Q: A tryptophan sits in a loop of the target, an MGMT family protein from Candidatus Saccharibacteria. What makes a nanobody better suited to the surface around it?

The target sequence is: MVNNGNLQQAVYKLMSILPAEKVTTYGDLAVMAGSPGAARIVGGIAHSGPEELPWHRLVNVQGGLAIGYPGGQDAQRQLLAHDGIDCDNQYRVCDFATRRWRPKL

The starting nanobody is: QVQLAESGGGLVQPGGSLRLSCSASGGSLAFSILGWYRQAPGKQRELVASIAGTINGRTNYADSVKGRFTISRDNVEKRVYLEMNNLKPEDTAVYYCNALRYRGNYWGQGTQVTVSS

Predicted complex (target, then binder):
Amino acid sequence: MVNNGNLQQAVYKLMSILPAEKVTTYGDLAVMAGSPGAARIVGGIAHSGPEELPWHRLVNVQGGLAIGYPGGQDAQRQLLAHDGIDCDNQYRVCDFATRRWRPKL
Amino acid sequence: QVQLAESGGGLVQPGGSLRLSCSASGGSLAFSILGWYRQAPGKQRELVASIAGTINGRTNYADSVKGRFTISRDNVEKRVYLEMNNLKPEDTAVYYCNALRYRGNYWGQGTQVTVSS
Repeated sequence: MVNNGNLQQAVYKLMSILPAEKVTTYGDLAVMAGSPGAARIVGGIAHSGPEELPWHRLVNVQGGLAIGYPGGQDAQRQLLAHDGIDCDNQYRVCDFATRRWRPKL
Repeated sequence: QVQLAESGGGLVQPGGSLRLSCSASGGSLAFSILGWYRQAPGKQRELVASIAGTINGRTNYADSVKGRFTISRDNVEKRVYLEMNNLKPEDTAVYYCNALRYRGNYWGQGTQVTVSS
């Protein structure tokens, strides 16, 4: 069982090891952090999370970019493109199934 | 919180060169988009150049400055530069340093560049 403090630490750890060419989702982080179904809480953790973690690689379950991303979805897309991760003109990650990080836990 | 400070503006003749510098303090610039914007009197602020906040950051330039301006960054010193060559009167503006971070959009106070004979 993971309380909010342990969930936050687990999410920060997972983001710190997220490979540069991969993305992850709010739900995937929740599952990997031991709290399946806590995707909304993970969203809150990301919102107030450390700025040196790669939050631009956090997307929704369809590979969609965050509507509320600072600077807009174009800013998020630009950062993803710099990581070699292309997005389409509907702000979804191209080849999302391949880009979606699925580490063994 | 990130604080930005510009320097290097001034008065220069057409065809001349200037180098703008921006220093950043108070936080990490990881995963930021760093940039230079400018605003001429009566006009809206426009992007001049940007560079992604990673070591191998891609650059982007306004069409009006391509080939004449070069943005670069120094990750160790947390500085961003704008080399401006072959300056034209239409480049006259206040130039602003910008850092777009995950939780913040930070601006410097601006430095005046005036291109006049």

A: Each step offers evidence by comparing a variant with the working design, the best so far. All structures and verdicts come from computed interfaces, with no affinity measured. Numbering is sequential along each chain, not an antibody scheme. The starting nanobody has no reliably modelled position on the target.

Q: What does Y102→S + G104→H do in the nanobody's CDR3?

A: It gives a predicted loss and is dropped. Neither version docks reliably, so contacts cannot explain why.

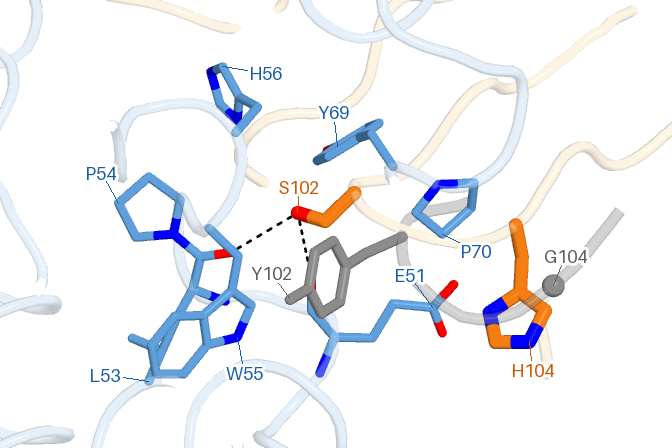
Y102→S + G104→H near target E51, W55, Y69 and P70, with old side chains gray, new ones orange and target residues blue. Only one of the repeated predictions is pictured each time, with dashes for its possible hydrogen bonds; the text counts only contacts that most of the models share.

Q: And G57→Y + R103→L, in CDR2 and CDR3?

A: The pair is predicted to be deleterious. Placement remains uncertain, and neither change can be singled out. The starting sequence stays.

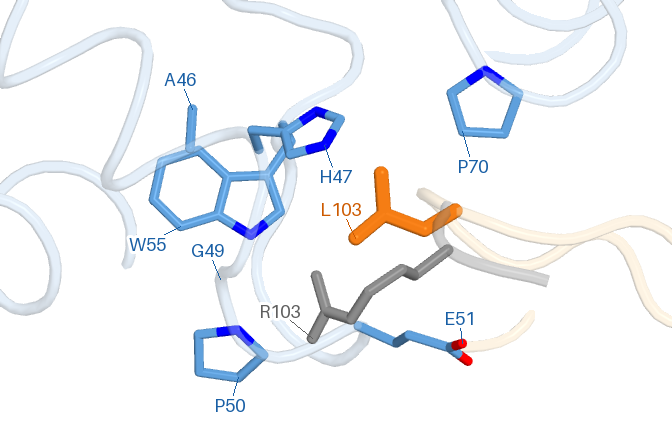
R103→L near target H47, G49, E51 and P70.

Q: What about I33→V in CDR1?

A: Predicted binding is improved, and this becomes the working design. A credible complex emerges, with V33 against the target's helix residues L79 and H82. Valine is one carbon smaller, which may let the nanobody approach that helix more closely.

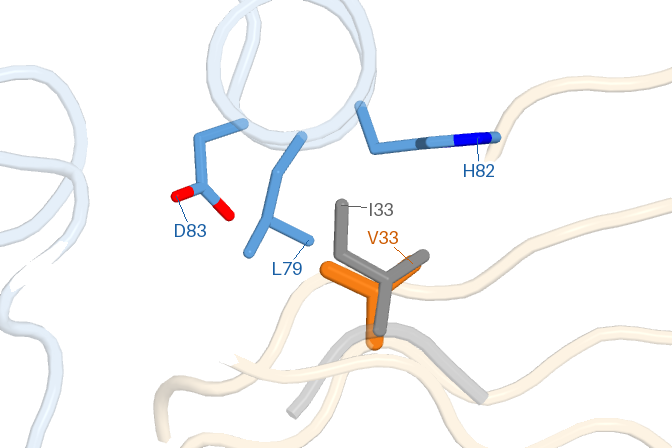
I33→V beside target L79, H82 and D83, with the old binder laid onto the new pose.

Q: How does Y102→L fare?

A: It produces a large predicted loss and is discarded. Y102 lies against target W55, Y69 and P70, while the leucine variant cannot be placed with confidence. A flat ring probably suits these aromatic and proline surfaces better than a branched chain.

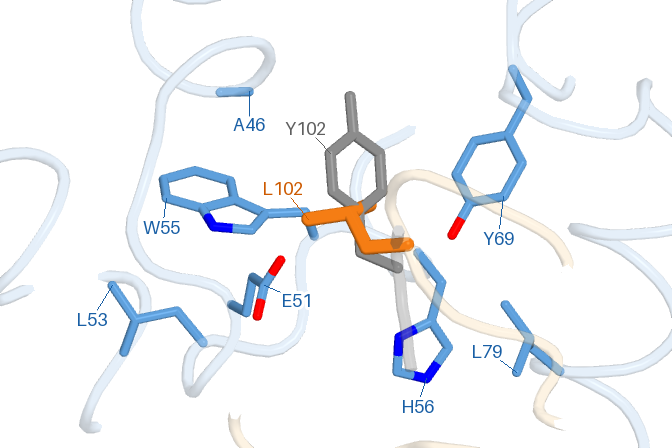
Y102→L near target W55, H56 and Y69.

Q: What follows from R101→S + Y106→V in CDR3?

A: This is computed to be unfavorable and is set aside. R101 touches target E51 and E52, forming a salt bridge with E51, and Y106 hydrogen-bonds to the same glutamate. The variant has no dependable docking, plausibly because E51 loses both partners, though their shares cannot be separated.

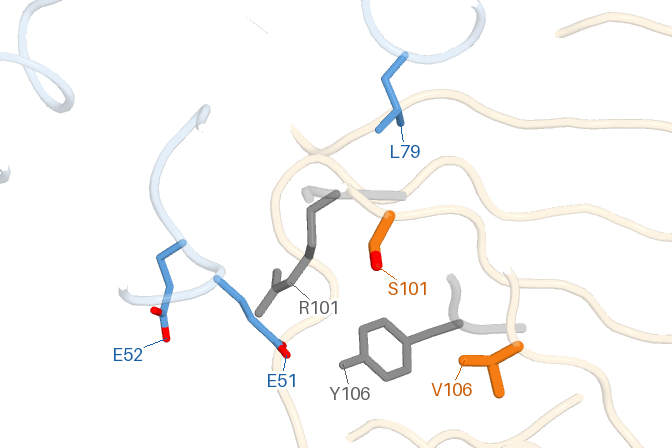
R101→S + Y106→V near target E51 and E52.

Q: What about A52→G + R103→G, in CDR2 and CDR3?

A: The pair brings a predicted gain, and both join the working design. A52 gives up its contact with target D83, and the glycine only grazes H82. R103 gives up P70 and its hydrogen bonds to the H47 and G49 backbone, leaving a glycine that brushes E51.

Elsewhere, the nanobody's F31 leaves target S16, but its R58 gains hydrogen bonds to the A81 and H82 backbone and a salt bridge with D86. Removing side chains may let the loops settle differently, although neither glycine can take the credit alone.

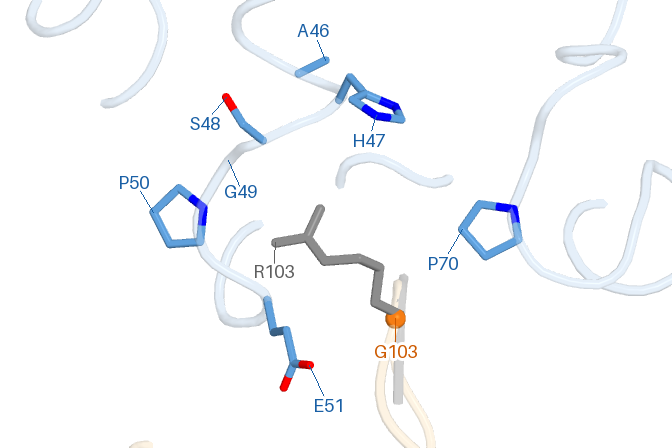
R103→G near target H47, G49, E51 and P70.

Q: And V33→A?

A: The predicted gain is large, and A33 is carried forward. Valine touches target L79 and H82, whereas alanine touches only H82. From isoleucine to valine to alanine, each reduction helps, suggesting that clearance beside this helix matters more than hydrophobic bulk.

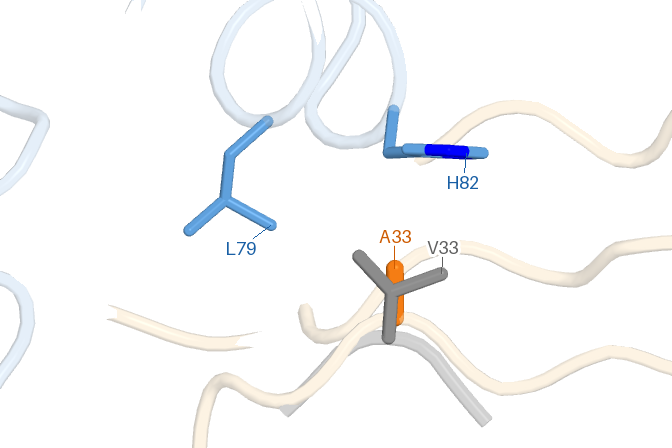
V33→A beside target L79 and H82.

Q: What does G103→L do?

A: Predicted binding is reduced, so glycine stays. Where glycine merely skims target E51 and P70, leucine rests on P70, and the nanobody's Y106 gains contact with E51. These additions do not explain the loss. The loop may benefit from glycine's backbone freedom.

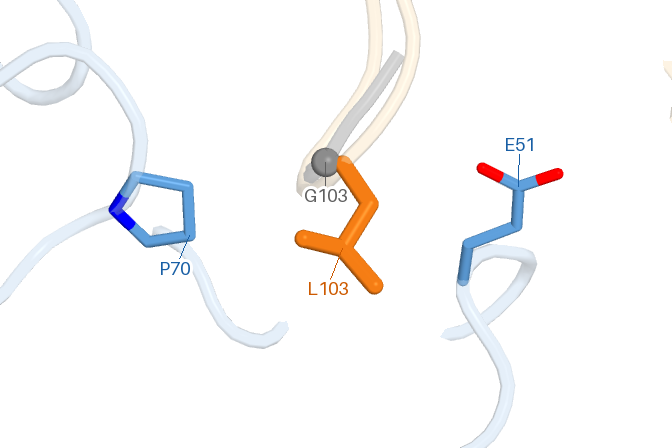
G103→L near target E51 and P70.

Q: How about F31→Y in CDR1?

A: It is predicted to be beneficial and enters the working design. The ring keeps its contacts with target L53 and P54 and now reaches E52 too. A hydroxyl may suit the polar edge of this patch, though no new hydrogen bond is evident.

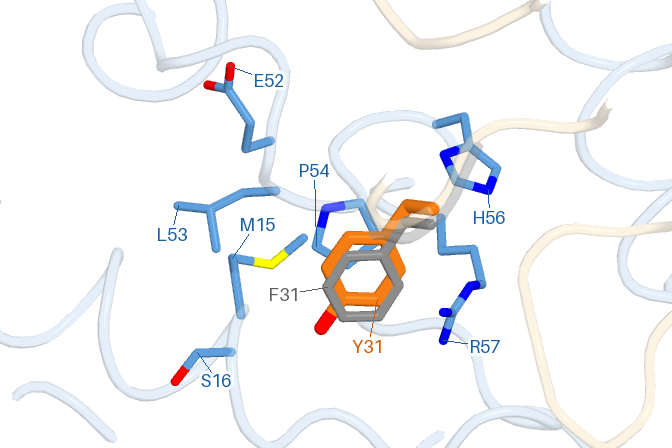
F31→Y beside target E52, L53 and P54.

Q: And L100→F in CDR3?

A: Predicted binding is essentially unchanged, and L100 is retained. Leucine lies on target Q78 and L79, and phenylalanine extends to A75 and H82 as well. There seems to be room for a ring, but no clear reward for covering more of the helix.

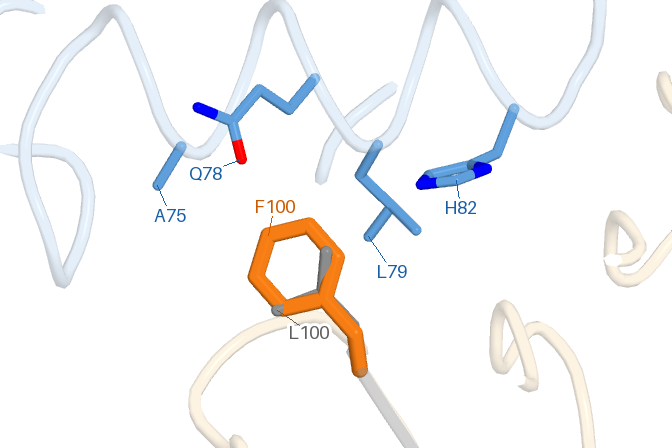
L100→F against target A75, Q78, L79 and H82.

Q: What happens with S28→N + G104→H, in CDR1 and CDR3?

A: They are predicted to be very harmful and are rejected. S28 has only a glancing contact with target E52, as G104 does with E51, and the variant loses its well-defined placement. Such light contacts explain little. Crowding is possible, but G104→H appears here and earlier only with a partner, so its own effect is unknown.

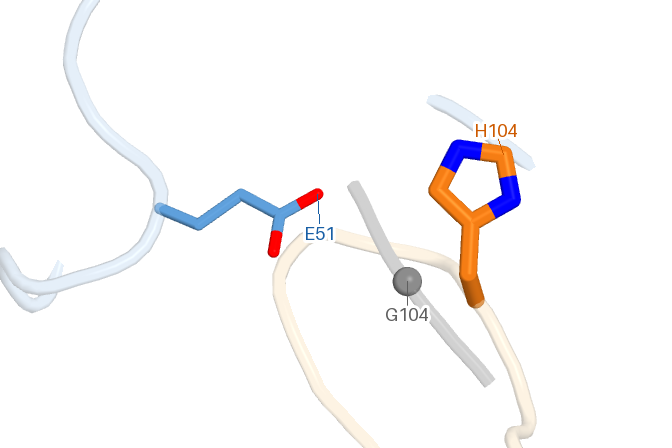
G104→H near target E51, with the variant laid onto the earlier design's pose.

Q: What about G52→Y + Y102→R?

A: This is computed to be strongly unfavorable, and the working design stands. G52 just reaches target H82, while Y102 both contacts W55, Y69 and P70 and hydrogen-bonds to the backbone of A46 and H47. The variant's position is uncertain. Losing that ring, adding bulk beside H82, or both could be responsible.

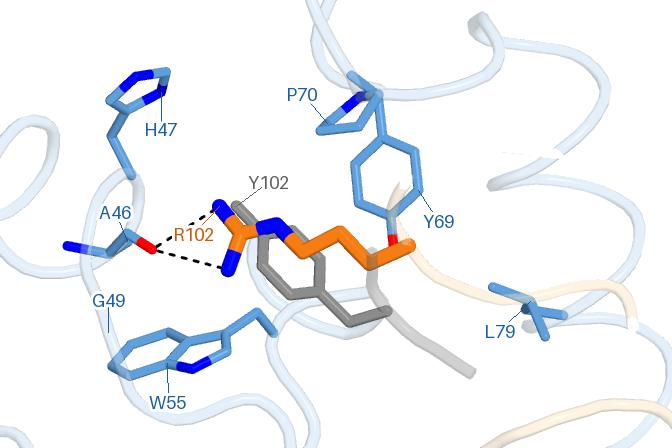
Y102→R near target A46, H47, W55, Y69 and P70.

Q: How does R101→F turn out?

A: Predicted binding is sharply reduced, so arginine remains. R101 lies along target E51 and forms a salt bridge with it, whereas the phenylalanine variant finds no convincing fit. A neutral ring cannot replace that charge pairing, which is probably what this position contributes.

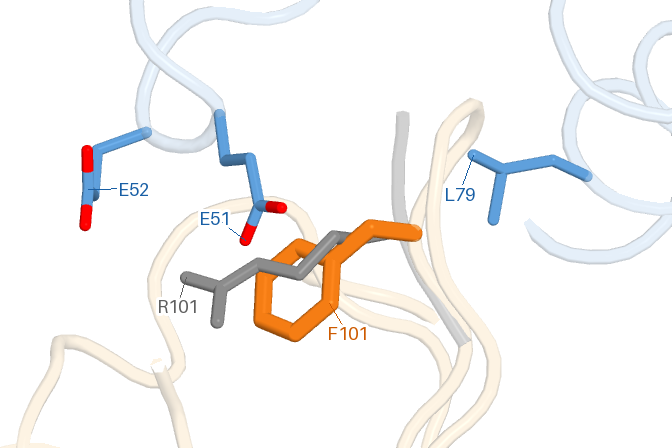
R101→F near target E51 and E52, with the variant laid onto the earlier design's pose.

Q: And Y106→R?

A: The result is a predicted loss, and tyrosine is kept. Its hydrogen bond to target E51 becomes a salt bridge, so the contacts alone do not account for the decline. With R101 already paired to E51, another flexible, positive side chain may offer less than a rigid, neutral donor.

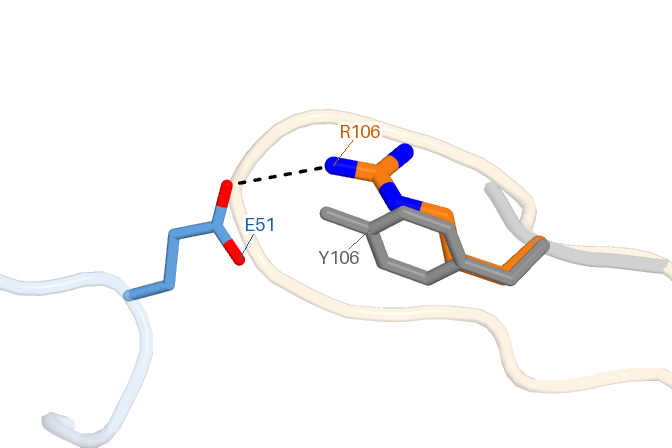
Y106→R beside target E51.

Q: What does Y102→L do in the current working design?

A: It is again predicted to be strongly deleterious and is not adopted. Leucine still touches target W55 and Y69 and adds H56, Q76 and L79, but loses P70 and the hydrogen bonds to the A46 and H47 backbone.

The wider interface shifts too. The nanobody's S28 picks up target E51 and its Y31 picks up H56, while hydrogen bonds from N56 to target E21 and from Y106 to E51 disappear. Tyrosine's ring and hydroxyl together appear to hold the nanobody in register.

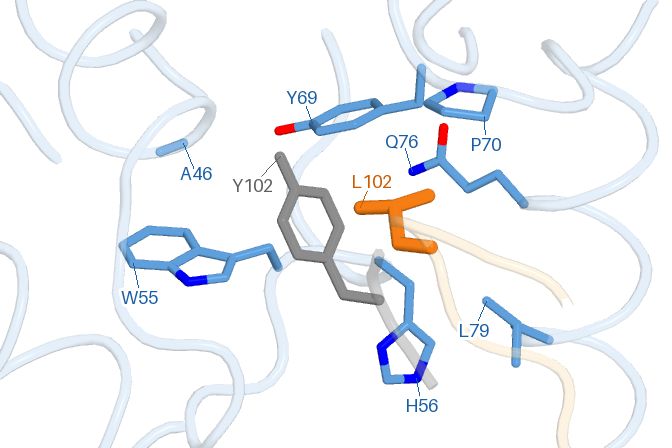
Y102→L among target A46, W55, H56, Y69, P70 and L79.

Q: And S50→Q in CDR2?

A: A large predicted loss follows, so serine stays. Serine hardly reaches target H82, while glutamine presses against it and forms a hydrogen bond. That bond does not explain the outcome. As at position 33, a longer side chain may obstruct a close approach to the helix.

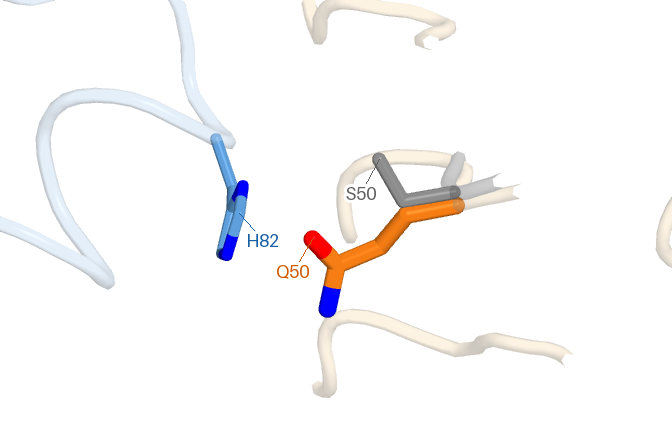
S50→Q beside target H82.

Q: Which design is best overall?

A: The one carrying F31→Y + I33→A + A52→G + R103→G. It has a confidently modelled interface and a large predicted gain over the start.

Its sequence is: QVQLAESGGGLVQPGGSLRLSCSASGGSLAYSALGWYRQAPGKQRELVASIGGTINGRTNYADSVKGRFTISRDNVEKRVYLEMNNLKPEDTAVYYCNALRYGGNYWGQGTQVTVSS

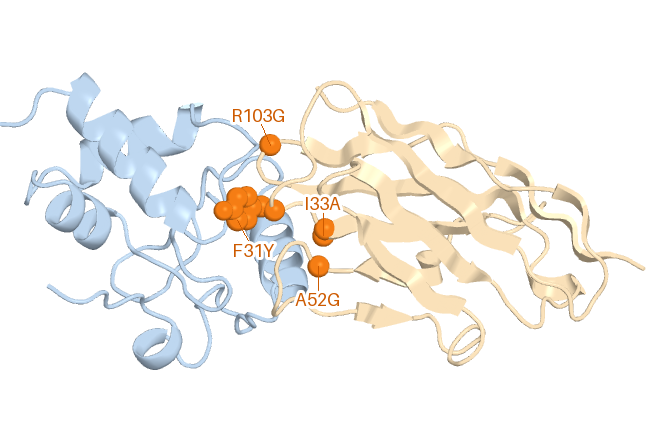
The final complex, with the target pale blue, the nanobody pale orange and side chains that differ from the start as orange spheres.

Q: What does this target want from a binder?

A: The predictions favor tyrosine at nanobody position 102, with its ring against target W55, Y69 and P70 and hydrogen bonds to the A46 and H47 backbone. Target E51 is best served by a positive R101 and a neutral donor, Y106. Y31 suits the E52 to P54 stretch, and either leucine or phenylalanine at 100 covers Q78 and L79.

CDR2 completes the modelled interface, although these residues are never varied: T54 meets target A20, N56 hydrogen-bonds to E21, and R58 engages the A81 and H82 backbone, G84 and D86.

Around target H82, the predictions favor small residues: A33, S50 and, less certainly, G52. Glycine is also preferred at 103. They argue against adding bulk at these positions, replacing Y102, removing the charge at 101 or adding one at 106, even when the replacement makes new contacts.